The target is the co-chaperone DjlA N-terminal domain-containing protein from Fulvivirga.

Target sequence: MSDLIRNIKLEHFINLVSVAFADGFIEDVERECLEERAIELGLLPEQIMSVMANIENLEFIVPELSEAKEEQLADVVFMSMVDGNIEEKEYLLCLNIAERLELKKSDLDEVIALTKRLWSRNN

Starting nanobody, numbered sequentially along its chain: ELQLVESGGGLVQAGGSLTVSCAASGDTFSNYAMGWSRQAPGKERELVAEIDTDGGTNYADTVKGRFTISRDNAKNTLYLQMNSLKPEDTAMYYCAAGRITPSRLVRHWGQGTQVTVSG

Predicted starting complex, target first:
Amino acid sequence: MSDLIRNIKLEHFINLVSVAFADGFIEDVERECLEERAIELGLLPEQIMSVMANIENLEFIVPELSEAKEEQLADVVFMSMVDGNIEEKEYLLCLNIAERLELKKSDLDEVIALTKRLWSRNN
Amino acid sequence: ELQLVESGGGLVQAGGSLTVSCAASGDTFSNYAMGWSRQAPGKERELVAEIDTDGGTNYADTVKGRFTISRDNAKNTLYLQMNSLKPEDTAMYYCAAGRITPSRLVRHWGQGTQVTVSG
Repeated sequence: MSDLIRNIKLEHFINLVSVAFADGFIEDVERECLEERAIELGLLPEQIMSVMANIENLEFIVPELSEAKEEQLADVVFMSMVDGNIEEKEYLLCLNIAERLELKKSDLDEVIALTKRLWSRNN
Repeated sequence: ELQLVESGGGLVQAGGSLTVSCAASGDTFSNYAMGWSRQAPGKERELVAEIDTDGGTNYADTVKGRFTISRDNAKNTLYLQMNSLKPEDTAMYYCAAGRITPSRLVRHWGQGTQVTVSG
């Protein structure tokens, strides 16, 4: 795996952690989601530990590619769901993230609707 | 990773019929819920039809009774049969696939196939 691809995946994970930690702690369900996602991204345990050790200093890094922006938003939405639902506080957070990713409210609402539909069929 | 390639688009007269197809490769097609979305120039993309892994279907009101979504898991292919076409159906048609893992929504899109309805 090239250094560029490895950096992109690490930046993606850093963004997820920074969003989860926005209020100063990470809930157990968010932690479980982050751990699974880090494995899927192919991150090494030492990379994960380094991000978590520096959690208070993480910066959100806007990806350049549209596909990466959409993937980032989808992961934030998924992490924000509780039993297939998003509460108002979490929706407003997702909307802020969508805006920072240069995505529209309609993009966010589409991702939420799809995630809810697939959630109900698999749970 | 799942890859999706649409085909079968073209020019058709109003009232006519057309079938578009989506060939899937690179992952287990039968694990994905599938769908068709469309986007006309200057408009937002809209869901047209969807079919789950068990064959259950859902349609947008604007196409109910005219369009039929189907899947052939043996051929890794998704279909959209479009009948009684109207100029309003003119759009780029995109194949979409989705599934959920314990950690995320996995979503894939094709590049689209153009359907143009004249008259």

All structures and binding effects here are computed, and it would take experiments to confirm them.

Trial 1. How does R104N, in the binder's CDR3 loop, compare with the starting design?

Result: Predicted binding is much weaker. Binder Arg104 forms salt bridges with target Glu40 and Glu71 and lies against target Arg37, despite their like charges. The asparagine variant cannot be placed reliably, but a short, neutral side chain could not keep those bridges. The starting design remains the template, the best design so far and the basis for the next edit.

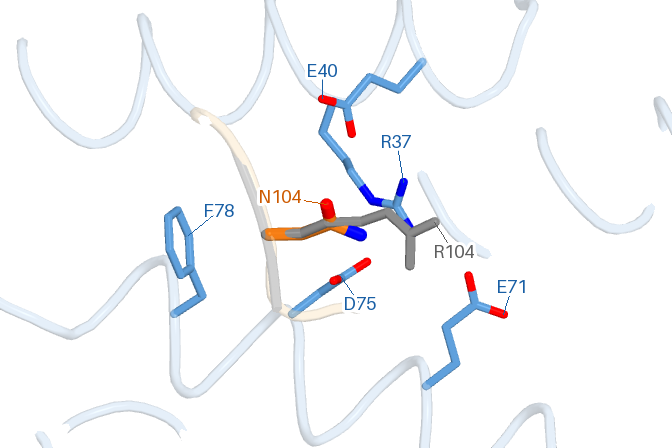
R104N near target Arg37, Glu40 and Glu71, with the old side chain gray, the new one orange and target residues blue. These views use one predicted model apiece and draw its polar contacts as dashes; some don't hold up in repeat predictions, and the text doesn't count them.

Trial 2. What does P102I do in the same loop?

Result: It is predicted to be harmful. Binder Pro102 only grazes target Phe78, and the variant has no dependable pose, so contacts do not explain the loss. Proline's rigid ring may help shape the loop.

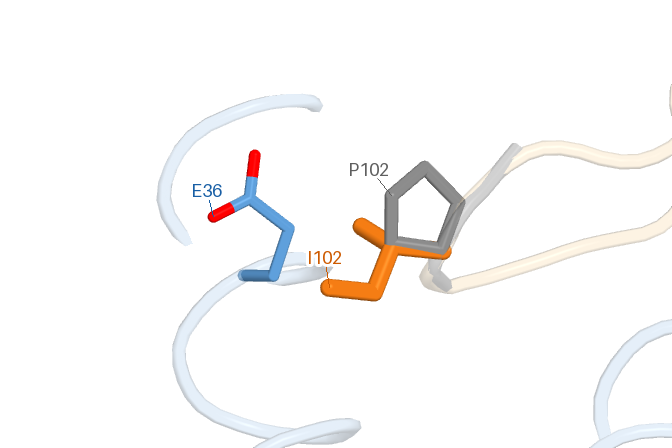
P102I with target Glu36.

Trial 3. How does a large aromatic side chain fare in R104W?

Result: The variant is a much poorer predicted binder. Its placement is uncertain, but tryptophan's bulk probably cannot replace arginine's attraction to target Glu40 and Glu71.

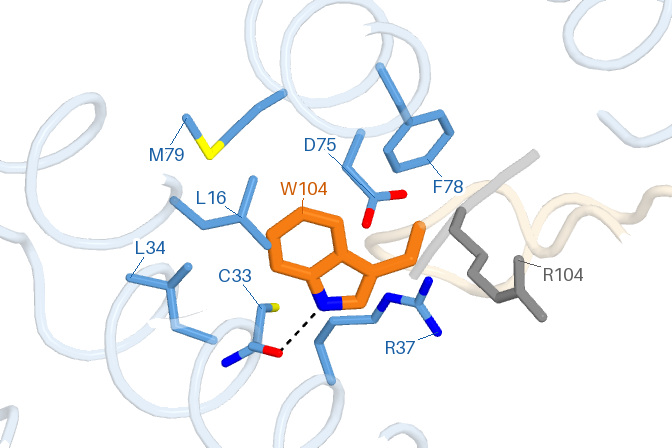
R104W among target Cys33, Arg37, Asp75 and Phe78.

Trial 4. What happens when G98A adds a methyl group to CDR3?

Result: Predicted binding is much stronger. Binder Gly98 hardly reaches target Leu118, whereas Ala98 rests against target Leu114. Elsewhere, binder Thr53 gains a hydrogen bond to target Arg121, and binder Ile100 gains contact with target Asn122. The methyl probably fills a small hydrophobic gap, and it may also steady the backbone. G98A is carried into the template.

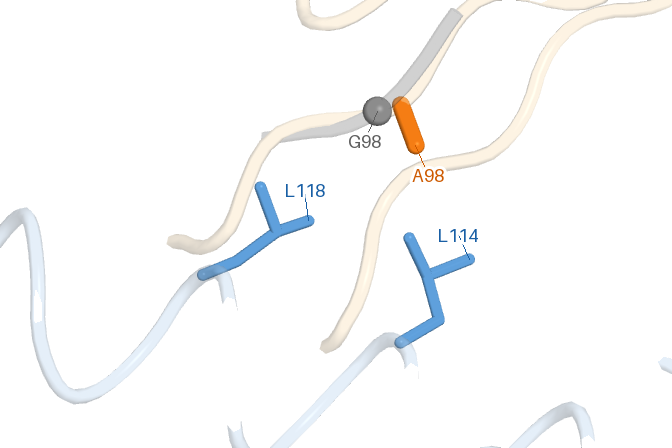
G98A beside target Leu114 and Leu118.

Trial 5. With Ala98 in the binder, what is the effect of R104Y?

Result: The edit is predicted to be very harmful. Tyrosine lies against target Arg37 and Glu40 but gives up arginine's salt bridge to Glu40. Binder Ser103 also shifts its hydrogen bond from target Glu40 to Glu36. Touching the acidic residue seems a poor substitute for pairing with its charge.

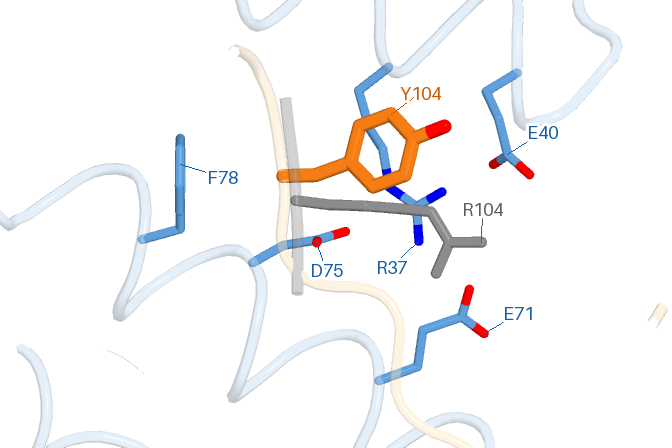
R104Y with target Arg37, Glu40 and Glu71.

Trial 6. How does A98I, a larger hydrophobic side chain in CDR3, compare?

Result: It makes a far poorer predicted binder. Binder Ala98 already meets target Leu114, and no trustworthy pose emerges with isoleucine. The space probably fits a methyl group but not a branched side chain, so the template keeps alanine.

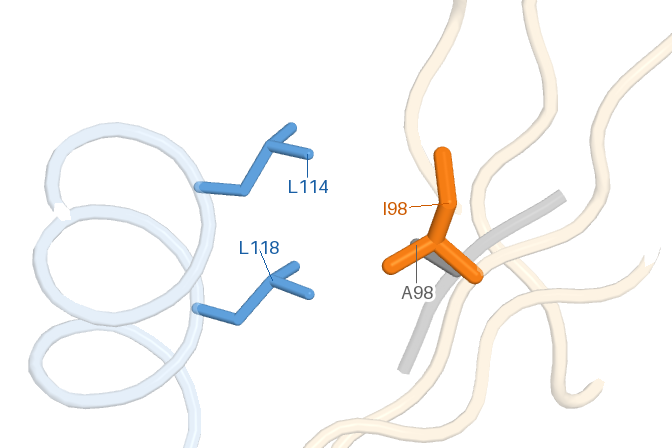
A98I beside target Leu114 and Leu118.

Trial 7. What does T53E do by adding a negative charge to CDR2?

Result: Predicted binding is about the same. The hydrogen bond from binder Thr53 to target Arg121 becomes a salt bridge, while binder Glu44, in the framework, loses its packing against target Lys104. Binder Asp52 and Asp54 already pair with that arginine, so another acid may add little. The edit is not kept.

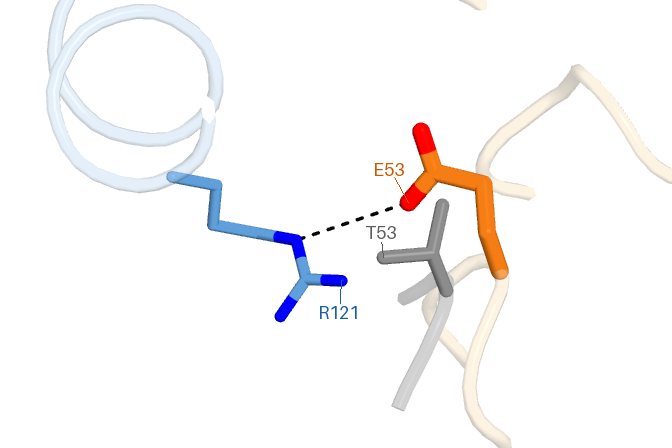
T53E with target Arg121.

Trial 8. What follows from D54P, at the next CDR2 position?

Result: The edit is predicted to be harmless, though it brings no gain. Binder Asp54's salt bridge to target Arg121 gives way to a glancing proline contact, and binder Thr53 loses its hydrogen bond to the same arginine. These links appear dispensable. The template is unchanged.

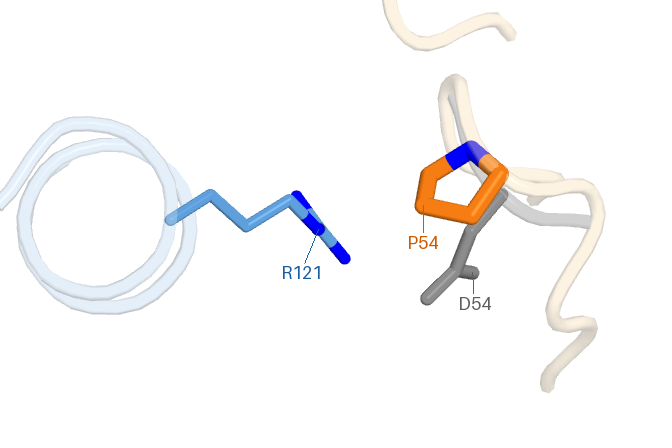
D54P with target Arg121.

Trial 9. How does the small, polar side chain of D54S fare?

Result: Predicted binding hardly changes. Serine makes no lasting contact with the target, so the salt bridge to target Arg121 is again lost without evident cost. Binder Asp52 may be partner enough for that charge. The template keeps Asp54.

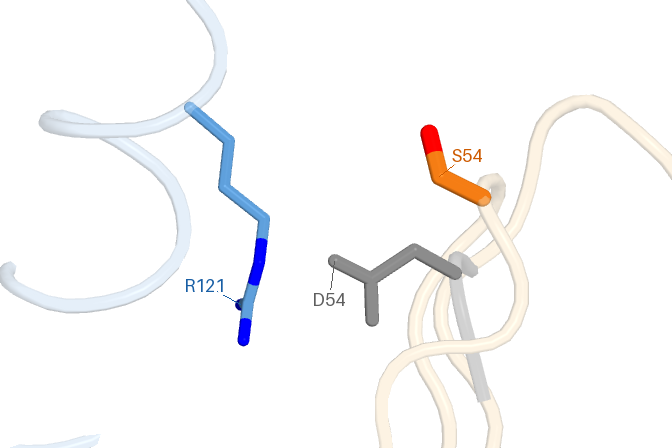
D54S with target Arg121.

Trial 10. What happens when N58L replaces a polar CDR2 side chain with a hydrophobic one?

Result: The edit is predicted to be helpful. Binder Asn58 has no consistent partner on the target, while Leu58 settles against target Arg117. Arginine has a hydrocarbon stem below its charged tip, and leucine plausibly covers that stem while binder Glu50 pairs with the charge. N58L joins G98A in the template.

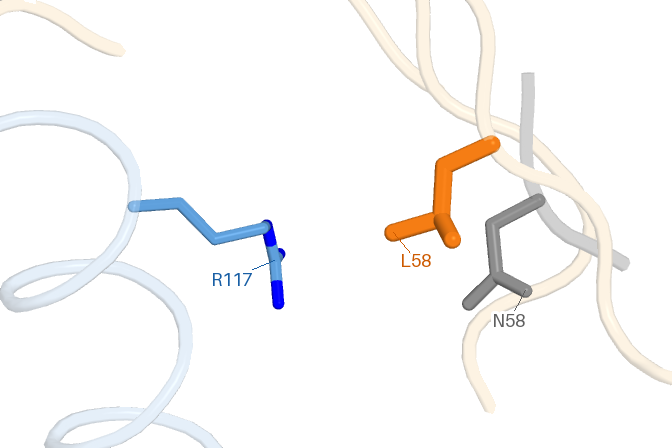
N58L with target Arg117.

Trial 11. How does R104Y fare on the template carrying N58L/G98A?

Result: Predicted binding is weaker. Tyrosine again contacts target Arg37 and Glu40, and binder Ser103 gains a hydrogen bond to target Glu36. Arginine's salt bridge, here to target Glu71, is gone. Lost charge pairing is the likely cost on both templates.

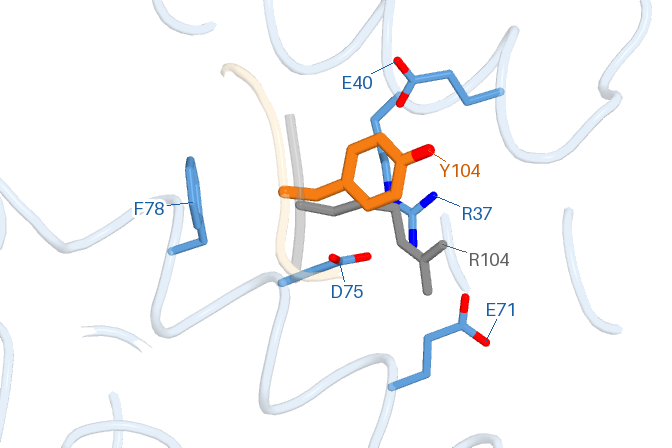
R104Y near target Arg37, Glu40 and Glu71.

Trial 12. What does I100Y do in CDR3?

Result: The variant is a much poorer predicted binder. Tyrosine touches target Phe78, Leu118, Trp119 and Asn122, just as isoleucine does, and binder Leu105 even gains contact with target Leu118. The contacts alone do not explain the drop. This largely hydrophobic patch may suit isoleucine's compact shape better than a long ring with a polar hydroxyl.

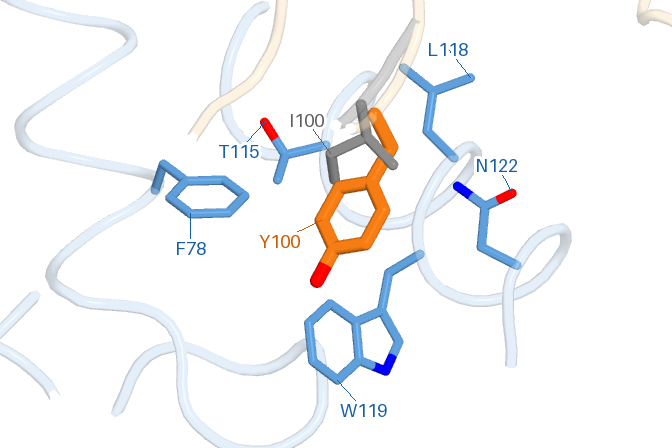
I100Y among target Phe78, Leu118, Trp119 and Asn122.

Trial 13. What is the effect of R107Y, further along CDR3?

Result: It is predicted to be very harmful. Binder Arg107 both forms a salt bridge with target Glu110 and leans on target Leu114. The variant's pose is uncertain, but tyrosine probably cannot match that combination of a charged tip and a flexible, nonpolar stem.

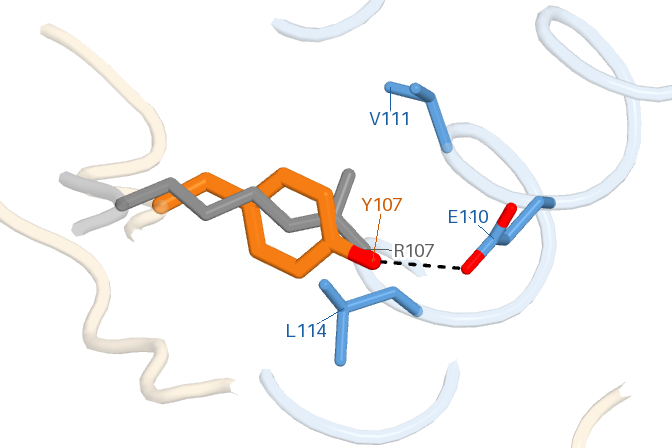
R107Y near target Glu110, Val111 and Leu114.

Trial 14. How does an aliphatic side chain perform in R104L?

Result: Predicted binding is far weaker. Leucine keeps the contact with target Arg37 and removes the pairing of like charges there, but it loses the salt bridge to target Glu71. Binder Glu44 also loses its bridge to target Lys104. Any relief from repulsion seems outweighed by the lost attraction.

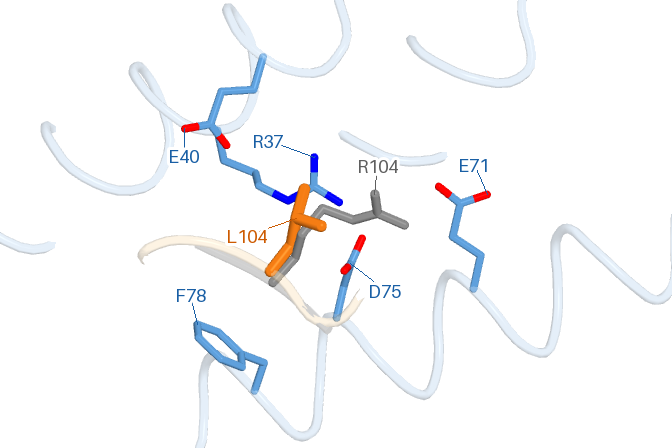
R104L with target Arg37, Glu40 and Glu71.

Trial 15. What about the shorter, branched side chain of R104V?

Result: This is a much poorer predicted binder. No reliable pose is found, so its contacts are unknown. Like the other replacements for binder Arg104, valine has no positive charge to offer the target's glutamates, which is the likely shared problem.

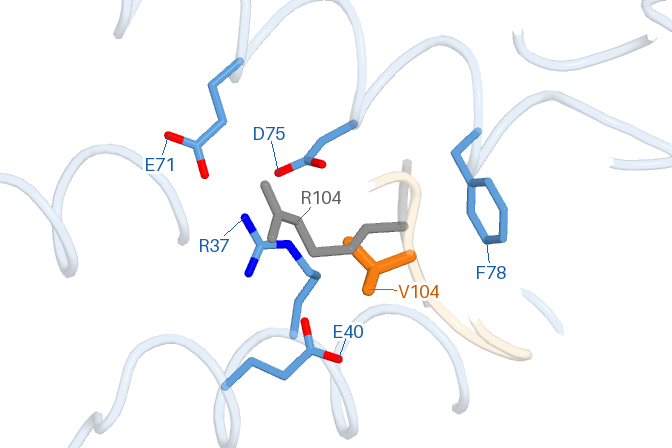
R104V, laid onto the template's pose, near target Arg37, Glu40 and Glu71.

Trial 16. What happens when L105F puts an aromatic ring in CDR3?

Result: The edit is predicted to be very harmful. Binder Leu105 sits against target Leu114, and phenylalanine keeps that contact while also reaching target Ala74 and Leu118. Wider contact does not account for the loss, though the rigid ring may crowd the helices or strain the loop.

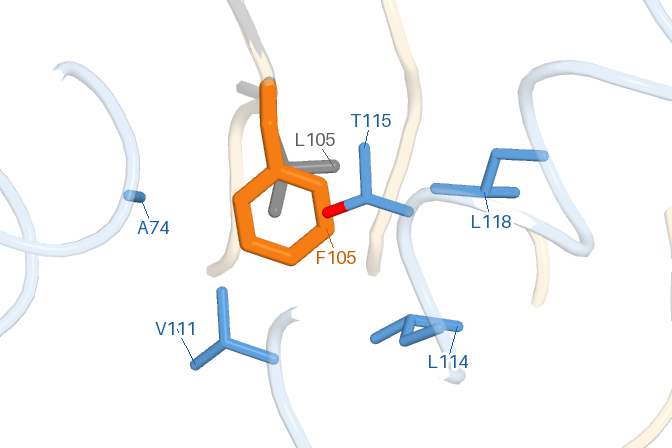
L105F among target Ala74, Leu114 and Leu118.

Trial 17. What does R99V do by removing a positive charge from CDR3?

Result: Predicted binding is essentially unchanged. Arginine and valine alike only brush target Leu118, while binder Ile100 trades contact with target Asn122 for target Thr115. Binder Arg99 has no salt bridge to the target, which may be why it is replaceable. The edit is not kept.

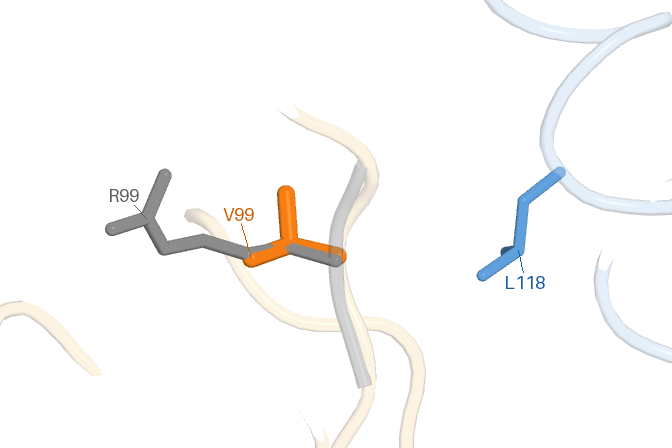
R99V with target Leu118.

The best design overall carries N58L/G98A and is a far better predicted binder than the starting nanobody, with a confidently modelled interface.

Final sequence: ELQLVESGGGLVQAGGSLTVSCAASGDTFSNYAMGWSRQAPGKERELVAEIDTDGGTLYADTVKGRFTISRDNAKNTLYLQMNSLKPEDTAMYYCAAARITPSRLVRHWGQGTQVTVSG

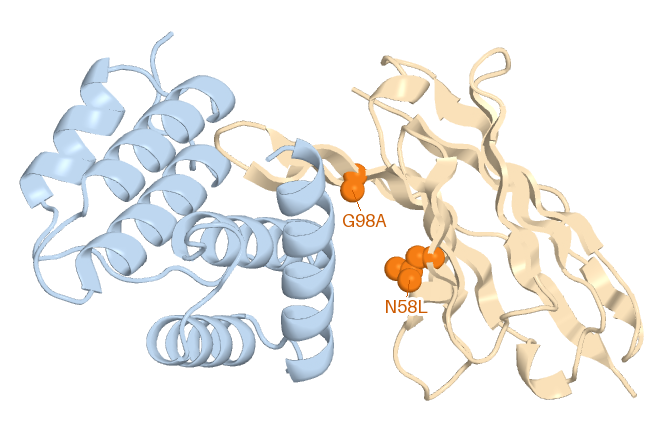
The whole final complex, with the target pale blue, the binder pale orange and the changed binder side chains, Leu58 and Ala98, as orange spheres.

The predictions favor a binder whose CDR3 fits the target's hydrophobic helical surface with side chains of modest size. Binder Ala98 and Leu105 meet target Leu114, and binder Ile100 lies among target Phe78, Leu118 and Trp119. Around these, long positive side chains are preferred: binder Arg104 for target Glu71 or Glu40, and binder Arg107 for target Glu110.

In CDR2, leucine is favored at binder position 58, against target Arg117. Binder Glu50 and Asp52 pair with target Arg117 and Arg121, and framework Glu44 and Arg45 with target Lys104 and Glu70, respectively, while binder Ser103 hydrogen bonds to target Glu40. No edit tests these polar binder residues directly.

Binder positions 53, 54 and 99 tolerate the edits tried but gain nothing. The predictions argue against neutral replacements for binder Arg104 or Arg107, isoleucine in place of binder Pro102, and bulkier side chains than binder Ala98, Ile100 and Leu105, even where the larger residue touches more of the target.